# Supplementary Note: Sequence Changes in a Helical Minibinder Against a Peptidase S24/S26 Domain Protein from Loktanella

Target, peptidase S24/S26A/S26B/S26C domain-containing protein: MYFGPPRQFAPSDASQEEADDQEFVKVRRYDVKLSAGPGLNGDNSAPLAPVAFRAAWMTSAGLIADKCCVLGVQGDSMLPTLSDGDLVLVDERQTTLRDRGVYAFVDVTGDARIKRLERLDDQLLIRSDNPDHAIEIRKPAEANLIRLIGKVVWSGHSWR

Starting minibinder: MRRREREKRELLERFKRFYRKTKKELREEARKEYDEEEINAIERILKKIYKNSVLLFLIKMGSLDAEDFEKYVDEMKDYFEEMAIYLLRRR

Structure prediction before any mutation:
């Protein structure tokens, strides 16, 4: 003999689905333009209004919001990958060159830059995705003086 | 676990004083071998590095507790001195 208690309907699940509209995390954003060409630096002022990302997306991408930041792109040397005025999400935990990733860094010239970085032997290759820009090479002494901010893991482009 | 934000701000102000002292010492040492235009070029690079160090401090203030932030500031002082030496020996 198979029978269960009468089912009761409660609206509790509808309330949780409406709360799911708040499953965003905020990432700190700074008023800094990373040079994709000749170096330019912005004023190092207080953080700007943060950027919200879906928490589920951050988790699926293996990202921790408190270990990321959002920075701006200036210049054309990373075309077509990044355009002037783009925002980039930078993962501060990724400071080891394990691939040909795009990184934000401070160069020996003092400039904050965004480029594709590759370690070849004991040298650092700084590559522009724009073929009109030449590859730059840093000798080991200079390569050791470059400060990585982190790896670019997402970018946002505003259509005009 | 997090210390007061004021303690981190005080470390940043200490770094600003360190920068001013290091810049003054660098100029005095550079006058032994370089003319004023060369010294000004070196100081422009140091100023860029300083500004980007302050940016990195703002980023790390948001992601590190006070103990780890203090260690980070000490590492940036060492880095800044290493860059100053590198720039003085570049010809």
């Amino acid at each position: 003999m198979y029978f269960g208690p009468p089912r009761q309907f409660a609206p509790s699940d509808a309330s949780q689905e409406e709360a799911d509209d708040q499953e965003f995390v905020k990432v700190r954003r700074y008023d800094v333009k990373l040079s994709a060409g000749p170096g330019l630096n912005g004023d190092n002022s207080a953080p700007l209004a943060p950027v919200a990302f879906r928490a589920a997306w951050m988790t699926s991408a293996g990202l921790i919001a408190d270990k990321c930041c959002v920075l701006g792109v200036q210049g054309d040397s990373m075309l077509p990958t990044l355009s002037d005025g783009d925002l980039v999400l930078v993962d501060e935990r990724q400071t080891t060159l394990r691939d040909r990733g795009v990184y934000a860094f401070v160069d020996v010239t003092g400039d904050a830059r965004i480029k594709r970085l590759e370690r070849l032997d004991d040298q650092l290759l700084i590559r522009s995705d724009n073929p009109d820009h030449a590859i730059e090479i840093r000798k080991p002494a200079e390569a050791n003086l470059i400060r990585l901010i982190g790896k670019v893991v997402w970018s946002g482009h505003s259509w005009r | 676990m997090r210390r007061r934000e004021r303690e981190k701000r005080e470390l940043l102000e200490r770094f600003k004083r360190f920068y001013r002292k290091t810049k003054k010492e660098l100029r005095e040492e550079a006058r032994k071998e370089y003319d004023e235009e060369e010294i000004n070029a070196i100081e422009r690079i140091l100023k860029k590095i300083y500004k980007n160090s302050v940016l990195l401090f703002l980023i790390k203030m948001g992601s590190l507790d006070a103990e780890d932030f203090e260690k980070y500031v000490d590492e940036m002082k060492d880095y800044f001195e290493e860059m100053a030496i590198y720039l003085l020996r570049r010809r």

## The site and the starting interface

Structures and binding changes alike were computed with a prediction model; nothing was measured.

The site on the target combined strand residues (Val106, Asp107, Gly110, Asp111, Arg147, Ile149), helix residues (Val32, Ser35, Glu142, Leu145) and loop residues (Arg28, Tyr30, Lys67, Glu92, Thr109). It therefore offered greasy patches, exposed backbone and charges of both signs.

The binder met it mainly with helices 2 and 3. In helix 2, Ile45 lay against the target's Thr109, Lys48 formed a salt bridge with Asp111, and Asn52 hydrogen-bonded to the backbone of Gly110. Leu55, Leu58 and Ile59 covered Tyr30, while Leu56 contacted Ile149. In helix 3, Tyr79, Met83 and Tyr86 gathered around Leu145, and Tyr86 also hydrogen-bonded to Glu142. Helix 1 made no steady contact.

Each variant below is compared with the reference, meaning the best design up to that point. The starting minibinder was the first reference.

## p.Leu56Arg

This variant carried one substitution in helix 2, p.Leu56Arg. It was predicted to leave the stability of the complex about unchanged, and the reference stayed as it was. Leu56 had rested against the target's Ile149, and Arg56 made only slight contact there. Two bonds from the binder's Ser63, to Lys67 and Glu92, also disappeared. The small net effect suggests that the leucine's greasy contact counted for little on its own in this background.

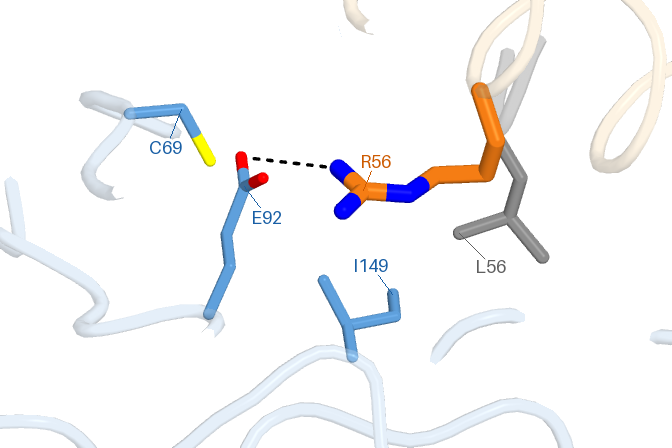
Close-up of p.Leu56Arg near the target's Cys69, Glu92 and Ile149, with the old side chain in gray, the new one in orange and target residues in blue. These views use one predicted model apiece and draw its polar contacts as dashes; only those that persist from model to model count as bonds in the text.

## p.Arg20Glu

The substitution p.Arg20Glu reversed a charge in helix 1. It was predicted to stabilize the complex, and it was carried forward into the reference. Neither Arg20 nor Glu20 steadily touched the target, so the contacts do not explain the gain. An effect within the binder, or of overall charge, is possible but was not shown.

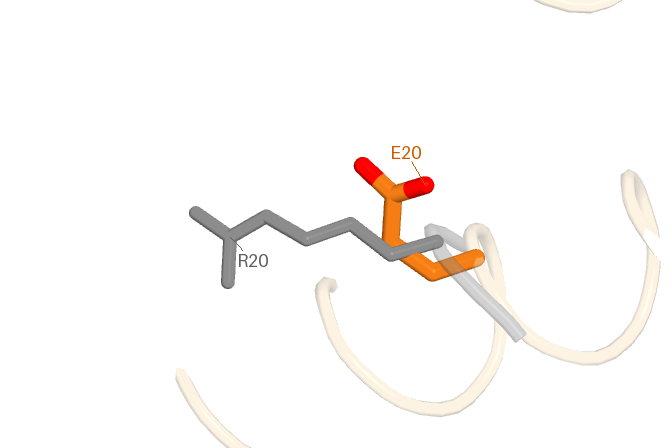
Close-up of p.Arg20Glu, with no target residue close enough to be drawn.

## p.Ile49Gln and p.Tyr79His

Two substitutions were combined here, p.Ile49Gln in helix 2 and p.Tyr79His in helix 3. Together they were predicted to stabilize the complex, and both joined the reference. Ile49 had only lain against the target's Gly110; Gln49 kept that contact and added a hydrogen bond to the backbone of Asp107. His79 preserved the tyrosine's contacts with Leu145 and Arg147, including the bond to the backbone of Leu145, and added a hydrogen bond to Arg147. Polar side chains probably suited this mix of exposed backbone and charge better, though the two contributions cannot be separated.

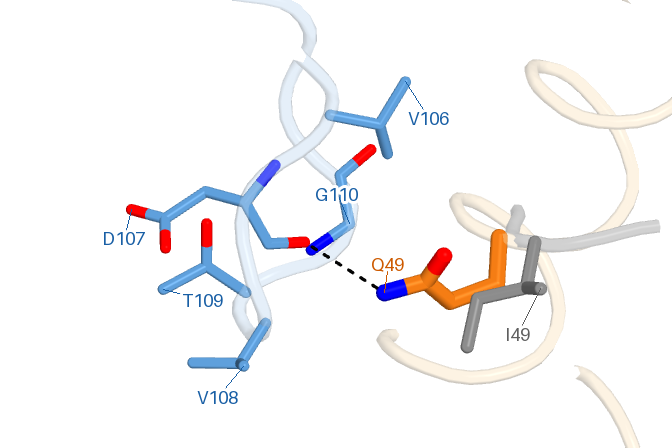
Close-up of p.Ile49Gln near the target's Val106, Asp107, Val108, Thr109 and Gly110.

## p.Lys51Ile, p.Leu56Lys, p.Leu64Met and p.Tyr86Asp

This variant changed helix 2 at p.Lys51Ile and p.Leu56Lys, the following loop at p.Leu64Met, and helix 3 at p.Tyr86Asp. The set was predicted to destabilize the complex strongly and was not kept. In the reference, Lys51 touched the target's Ser35, Leu56 covered Val106, Arg147 and Ile149, and Tyr86 contacted Leu145 and bonded to Glu142. The variant's binding arrangement was not predicted reliably, so its new contacts cannot be read. One plausible contributor is Asp86, which would put a negative charge where the tyrosine had met Glu142.

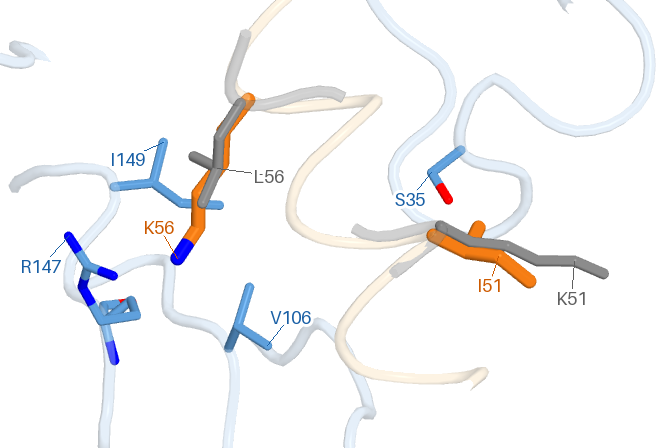
Close-up of p.Lys51Ile and p.Leu56Lys, with the variant laid onto the earlier design's pose, near the target's Ser35, Val106, Arg147 and Ile149.

## p.Tyr50Lys and p.Val54Tyr

Both substitutions, p.Tyr50Lys and p.Val54Tyr, fell in helix 2. The pair was predicted to destabilize the complex by a large margin, and the reference was retained. Tyr50 had made no steady contact, whereas Val54 had touched the target's Ala36. No dependable placement emerged for the variant, so its contacts cannot account for the loss. Bulk is one possible problem, since tyrosine is much larger than the valine that sat beside Ala36.

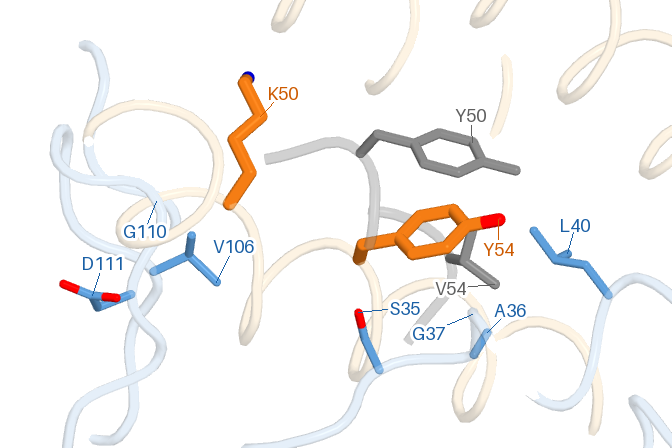
Close-up of p.Val54Tyr and p.Tyr50Lys, with the variant laid onto the earlier design's pose, near the target's Ser35, Ala36, Gly37, Leu40, Val106, Gly110 and Asp111.

## p.Lys8Gly, p.Lys48Gly, p.Lys51Phe and p.Leu58Tyr

Here p.Lys8Gly altered helix 1, while p.Lys48Gly, p.Lys51Phe and p.Leu58Tyr altered helix 2. The combination was predicted to destabilize the complex, and none of it was carried forward. Gly48 lost the lysine's salt bridge with the target's Asp111 and nearly all contact with Gly110. Phe51 moved from Ser35 to Gly37, and Tyr58 sat against Ser45 without the former backbone bond to Tyr30. Residue 8 touched nothing in either design. The binder also shifted on the target, which blurs the individual effects, but loss of the lysine's charge pairing is a reasonable partial explanation.

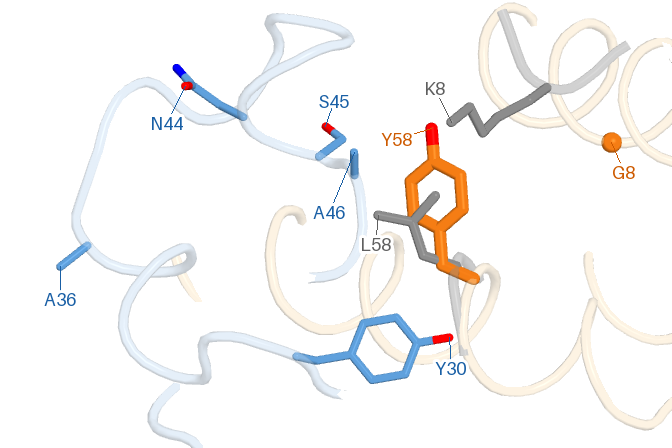
Close-up of p.Leu58Tyr and p.Lys8Gly near the target's Tyr30, Ala36, Asn44, Ser45 and Ala46.

## p.Leu12Tyr and p.Tyr72Phe

This variant joined p.Leu12Tyr in helix 1 to p.Tyr72Phe in helix 3. It was predicted to destabilize the complex severely, leaving the reference in place. Leu12 had touched the target's Leu40, and Tyr12 made no steady contact. Phe72 gained only a faint touch on Arg147, while Val54 let go of Ala36. These are modest contact changes for so large a drop, and they do not fully explain it.

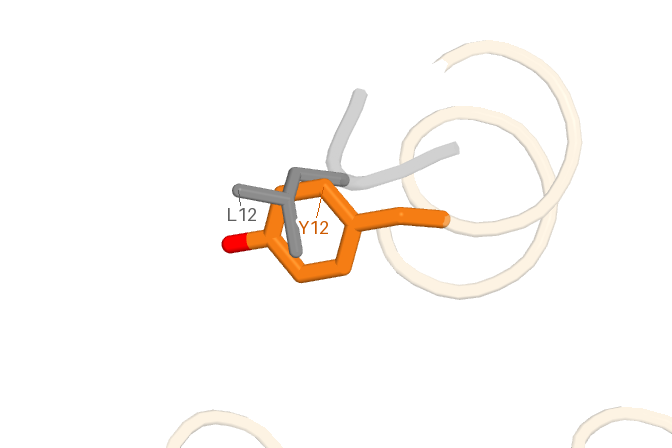
Close-up of p.Leu12Tyr, with the old binder laid onto the new pose and no target residue close enough to be drawn.

## p.Lys8Phe and p.Tyr72Leu

The pair p.Lys8Phe, in helix 1, and p.Tyr72Leu, in helix 3, was tested together. It was predicted to have almost no effect on the stability of the complex, and the reference did not change. Neither position contacted the target steadily before or after. Val54 lost its touch on Ala36, and Ser63 lost its bonds to Lys67 and Glu92. The neutral result suggests that those peripheral contacts were not decisive.

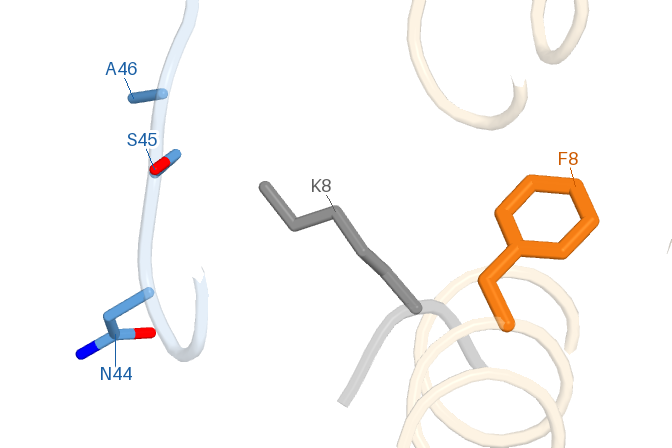
Close-up of p.Lys8Phe near the target's Asn44, Ser45 and Ala46.

## p.Lys48Asp and p.Lys51Arg

Two lysines of helix 2 were replaced, through p.Lys48Asp and p.Lys51Arg. The variant was predicted to destabilize the complex strongly and was set aside. Lys48 had formed a salt bridge with the target's Asp111; Asp48 still lay on Gly110 but placed a second negative charge near that aspartate. Arg51 moved from Ser35 to Leu40. Charge repulsion at position 48 is the most straightforward inference, although the change at 51 was not tested separately from it.

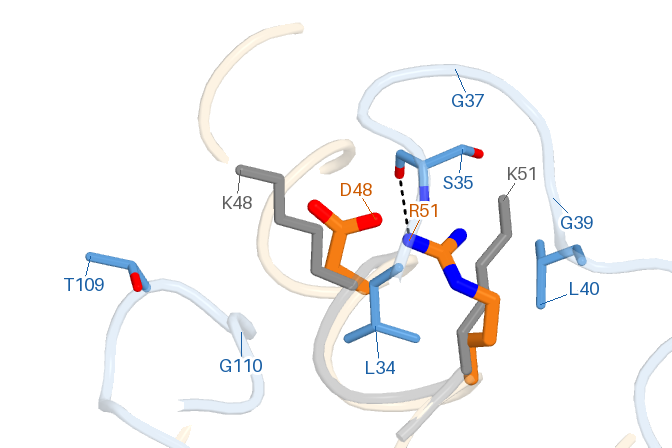
Close-up of p.Lys51Arg and p.Lys48Asp near the target's Leu34, Ser35, Gly37, Gly39, Leu40, Thr109 and Gly110.

## p.Glu5Tyr, p.Lys51Asn, p.Leu56Arg and p.Glu75Met

This group placed p.Glu5Tyr in helix 1, p.Lys51Asn and p.Leu56Arg in helix 2, and p.Glu75Met in helix 3. It was predicted to destabilize the complex greatly, and the reference stood. Arg56 gained a salt bridge with the target's Glu92 but gave up the leucine's contacts with Val106, Arg147 and Ile149. Asn51 touched Ser35 and Ala36, while residues 5 and 75 met nothing steadily. The binder shifted, and Leu58 lost its backbone bond to Tyr30. The new salt bridge evidently did not make up for the combined losses.

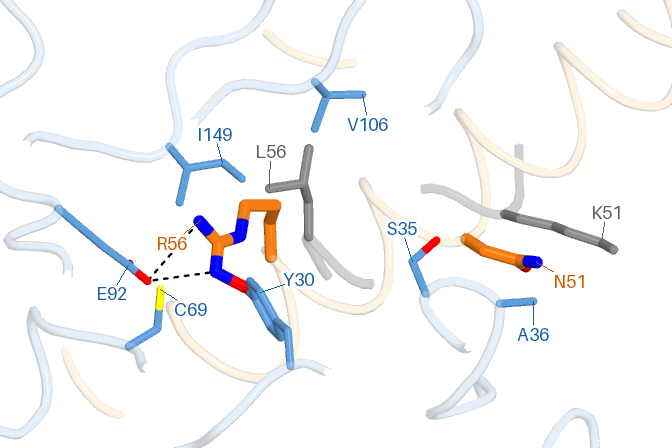
Close-up of p.Leu56Arg and p.Lys51Asn near the target's Tyr30, Ser35, Ala36, Cys69, Glu92, Val106 and Ile149.

## p.Glu5Leu, p.Lys51Phe, p.Leu56Met and p.Leu58Val

The substitution p.Glu5Leu lay in helix 1, with p.Lys51Phe, p.Leu56Met and p.Leu58Val in helix 2. Together they were predicted to cause a large destabilization of the complex, and none was adopted. Met56 kept the contact with the target's Arg147 but lost Val106 and Ile149. Val58 touched Tyr30 without the leucine's backbone bond to it, Phe51 remained on Ser35, and Leu5 touched nothing steadily. Reduced greasy coverage around residue 56 may have contributed, but no single change can be blamed.

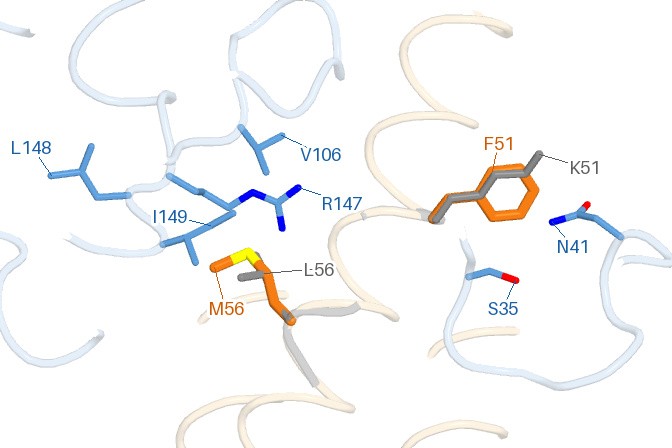
Close-up of p.Leu56Met and p.Lys51Phe near the target's Ser35, Asn41, Val106, Arg147, Leu148 and Ile149.

## p.Lys51Ala

This variant made a single change in helix 2, p.Lys51Ala. It was predicted to neither stabilize nor destabilize the complex appreciably, so the reference was unchanged. Ala51 lost the lysine's contact with the target's Ser35, and the touches of Leu12 on Leu40 and Val54 on Ala36 also went. In exchange, Leu58 reached Ser45 and the backbone of Gly62 bonded to Arg28. The lysine side chain therefore seemed dispensable.

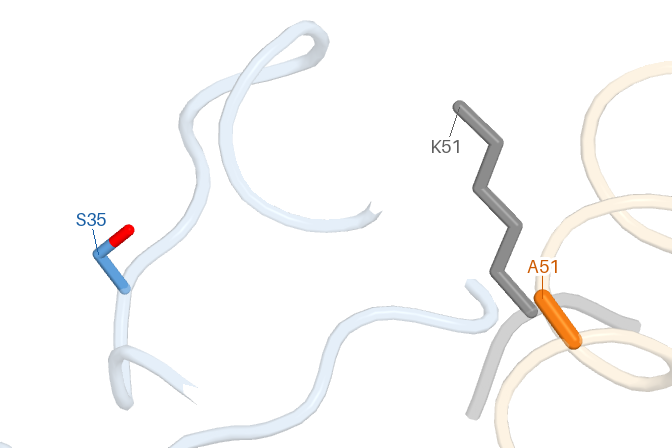
Close-up of p.Lys51Ala near the target's Ser35.

## p.Ile45Met and p.Asn52Glu

Helix 2 received both substitutions, p.Ile45Met and p.Asn52Glu. The pair was predicted to destabilize the complex markedly and was not carried forward. Ile45 had rested on the target's Thr109, whereas Met45 only grazed Val108. Glu52 stayed against Val106 but lost the asparagine's hydrogen bond to the backbone of Gly110. Replacing a neutral polar group with a negative charge probably suited that spot poorly, though the change at 45 may have mattered too.

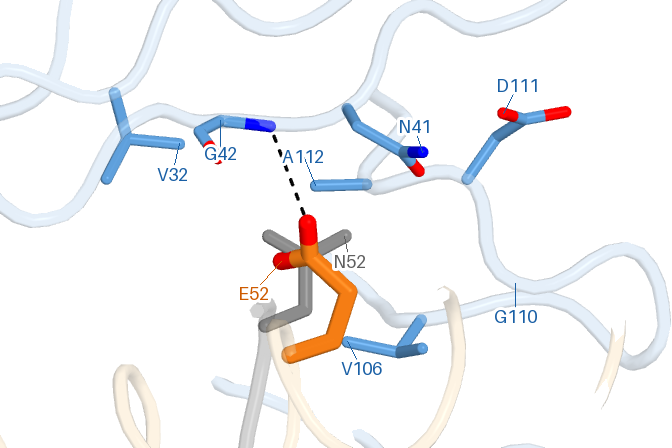
Close-up of p.Asn52Glu near the target's Val32, Asn41, Gly42, Val106, Gly110, Asp111 and Ala112.

## p.Lys51Ala, p.Leu58Asn, p.Lys60Phe and p.Met76Leu

This set brought p.Lys51Ala together with p.Leu58Asn and p.Lys60Phe in helix 2 and p.Met76Leu in helix 3. It was predicted to stabilize the complex, and all four substitutions entered the reference. Asn58 hydrogen-bonded to the target's Ser45, and its backbone bonded to Arg28 in place of Tyr30. Phe60 covered Glu92 and Ile149, where Lys60 had made only marginal contact. Ala51 and Leu76 touched the target lightly. Ser63 and Leu64 gained bonds to Lys67 and Asp66. Since p.Lys51Ala alone had been neutral, the gain more likely involved the other changes, perhaps the larger greasy surface of Phe60, but they were not separated.

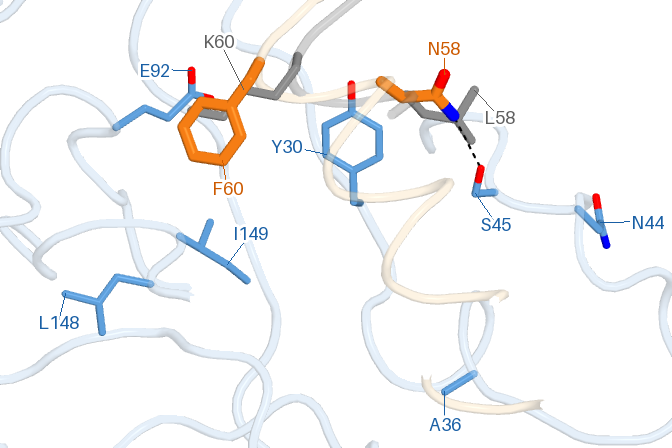
Close-up of p.Leu58Asn and p.Lys60Phe near the target's Tyr30, Ala36, Asn44, Ser45, Glu92, Leu148 and Ile149.

## p.Lys48Phe, p.Val54Ile, p.Met83Glu and p.Tyr86Phe

Helix 2 carried p.Lys48Phe and p.Val54Ile, and helix 3 carried p.Met83Glu and p.Tyr86Phe. The variant was predicted to destabilize the complex drastically, and the reference was kept. Lys48 had paired with the target's Asp111, Met83 had covered Val108 and Leu145, and Tyr86 had bonded to Glu142; Val54 had made only slight contact. The variant's own placement was too uncertain to interpret. Removing a charge partner and putting a charge on a greasy patch are both plausible causes.

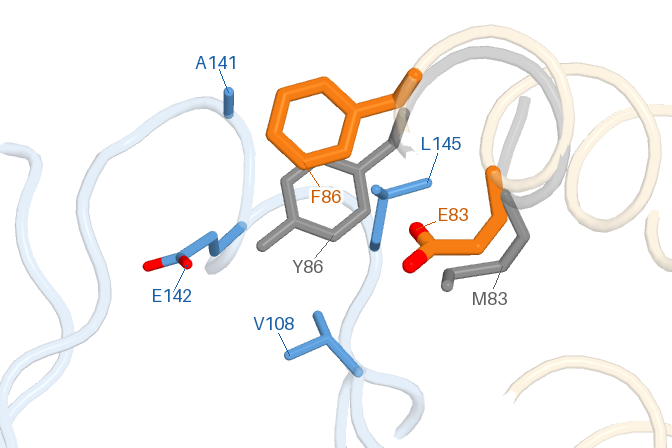
Close-up of p.Tyr86Phe and p.Met83Glu, with the variant laid onto the earlier design's pose, near the target's Val108, Ala141, Glu142 and Leu145.

## p.Ile45Thr, p.Gln49Ile, p.Asp65Glu and p.Met83Ile

This variant combined p.Ile45Thr and p.Gln49Ile in helix 2, p.Asp65Glu in the loop and p.Met83Ile in helix 3. It was predicted to destabilize the complex heavily, and nothing was carried forward. Ile49 kept the target's Gly110 but lost the glutamine's bonds to the Asp107 backbone and to Arg147. Glu65 lost the aspartate's salt bridge with Lys67, Ile83 lost Val108, and Thr45 still met Thr109. Asn58 lost both its bonds, and Ser53 lost its bond to Arg147. The missing polar partners offer a likely but shared explanation.

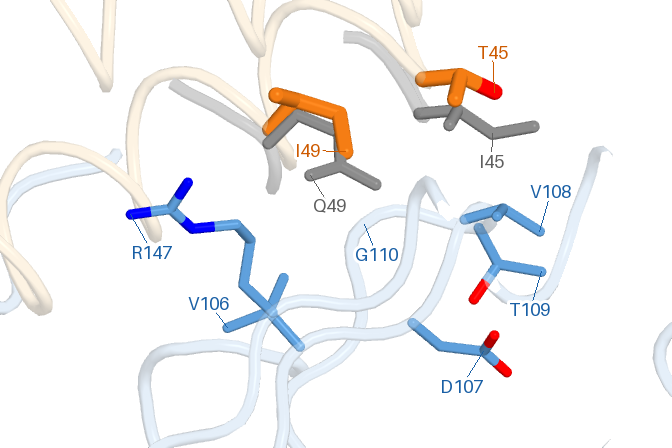
Close-up of p.Gln49Ile and p.Ile45Thr near the target's Val106, Asp107, Val108, Thr109, Gly110 and Arg147.

## The best design

The best design was the reference that entered the preceding comparison. It carried p.Arg20Glu, p.Ile49Gln, p.Lys51Ala, p.Leu58Asn, p.Lys60Phe, p.Met76Leu and p.Tyr79His, and was predicted to stabilize the complex by a large margin relative to the starting minibinder.

Best design: MRRREREKRELLERFKRFYEKTKKELREEARKEYDEEEINAIERILKKQYANSVLLFNIFMGSLDAEDFEKYVDELKDHFEEMAIYLLRRR

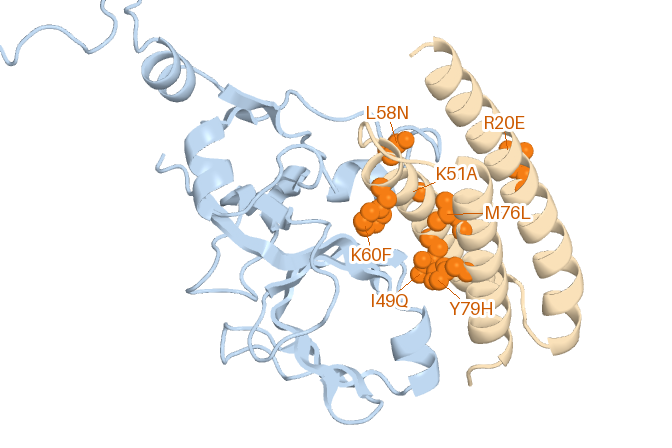
The whole complex of the best design, with the target in pale blue, the binder in pale orange and the side chains that differ from the start as orange spheres.

## What this target wants from a binder

The predictions favored a helix 2 that alternates polar and greasy contacts. At position 48 they favored lysine, facing the target's Asp111: glycine, aspartate and phenylalanine all appeared in losing sets, with aspartate the clearest clash of charge. At 49, glutamine arrived in a gaining pair and its reversal to isoleucine fell in a losing set, which supports a polar side chain facing the Asp107 backbone and Arg147. Asparagine at 52 and isoleucine at 45 are worth keeping, though their replacements were never tested alone.

Position 51 tolerated alanine, so it need not carry a large side chain. At 56, leucine covered Arg147 and Ile149 in the best design. Arginine alone was neutral in the starting background, while lysine, arginine and methionine failed only in company, so the preference for leucine is tentative. Asparagine at 58 and phenylalanine at 60 came with a joint gain, consistent with a polar group near Ser45 and a broad greasy one beside Glu92 and Ile149.

In helix 3, the predictions favored histidine at 79 near Leu145 and Arg147, methionine at 83 over Val108 and Leu145, and tyrosine at 86 beside Glu142. The evidence for each comes from combined changes. What to avoid, with the same caution, is added negative charge near Asp111 or Glu142, a charged side chain at 83, and tyrosine at 54. Finally, glutamate at 20 helped without touching the target, a reminder that contacts alone do not account for every predicted gain.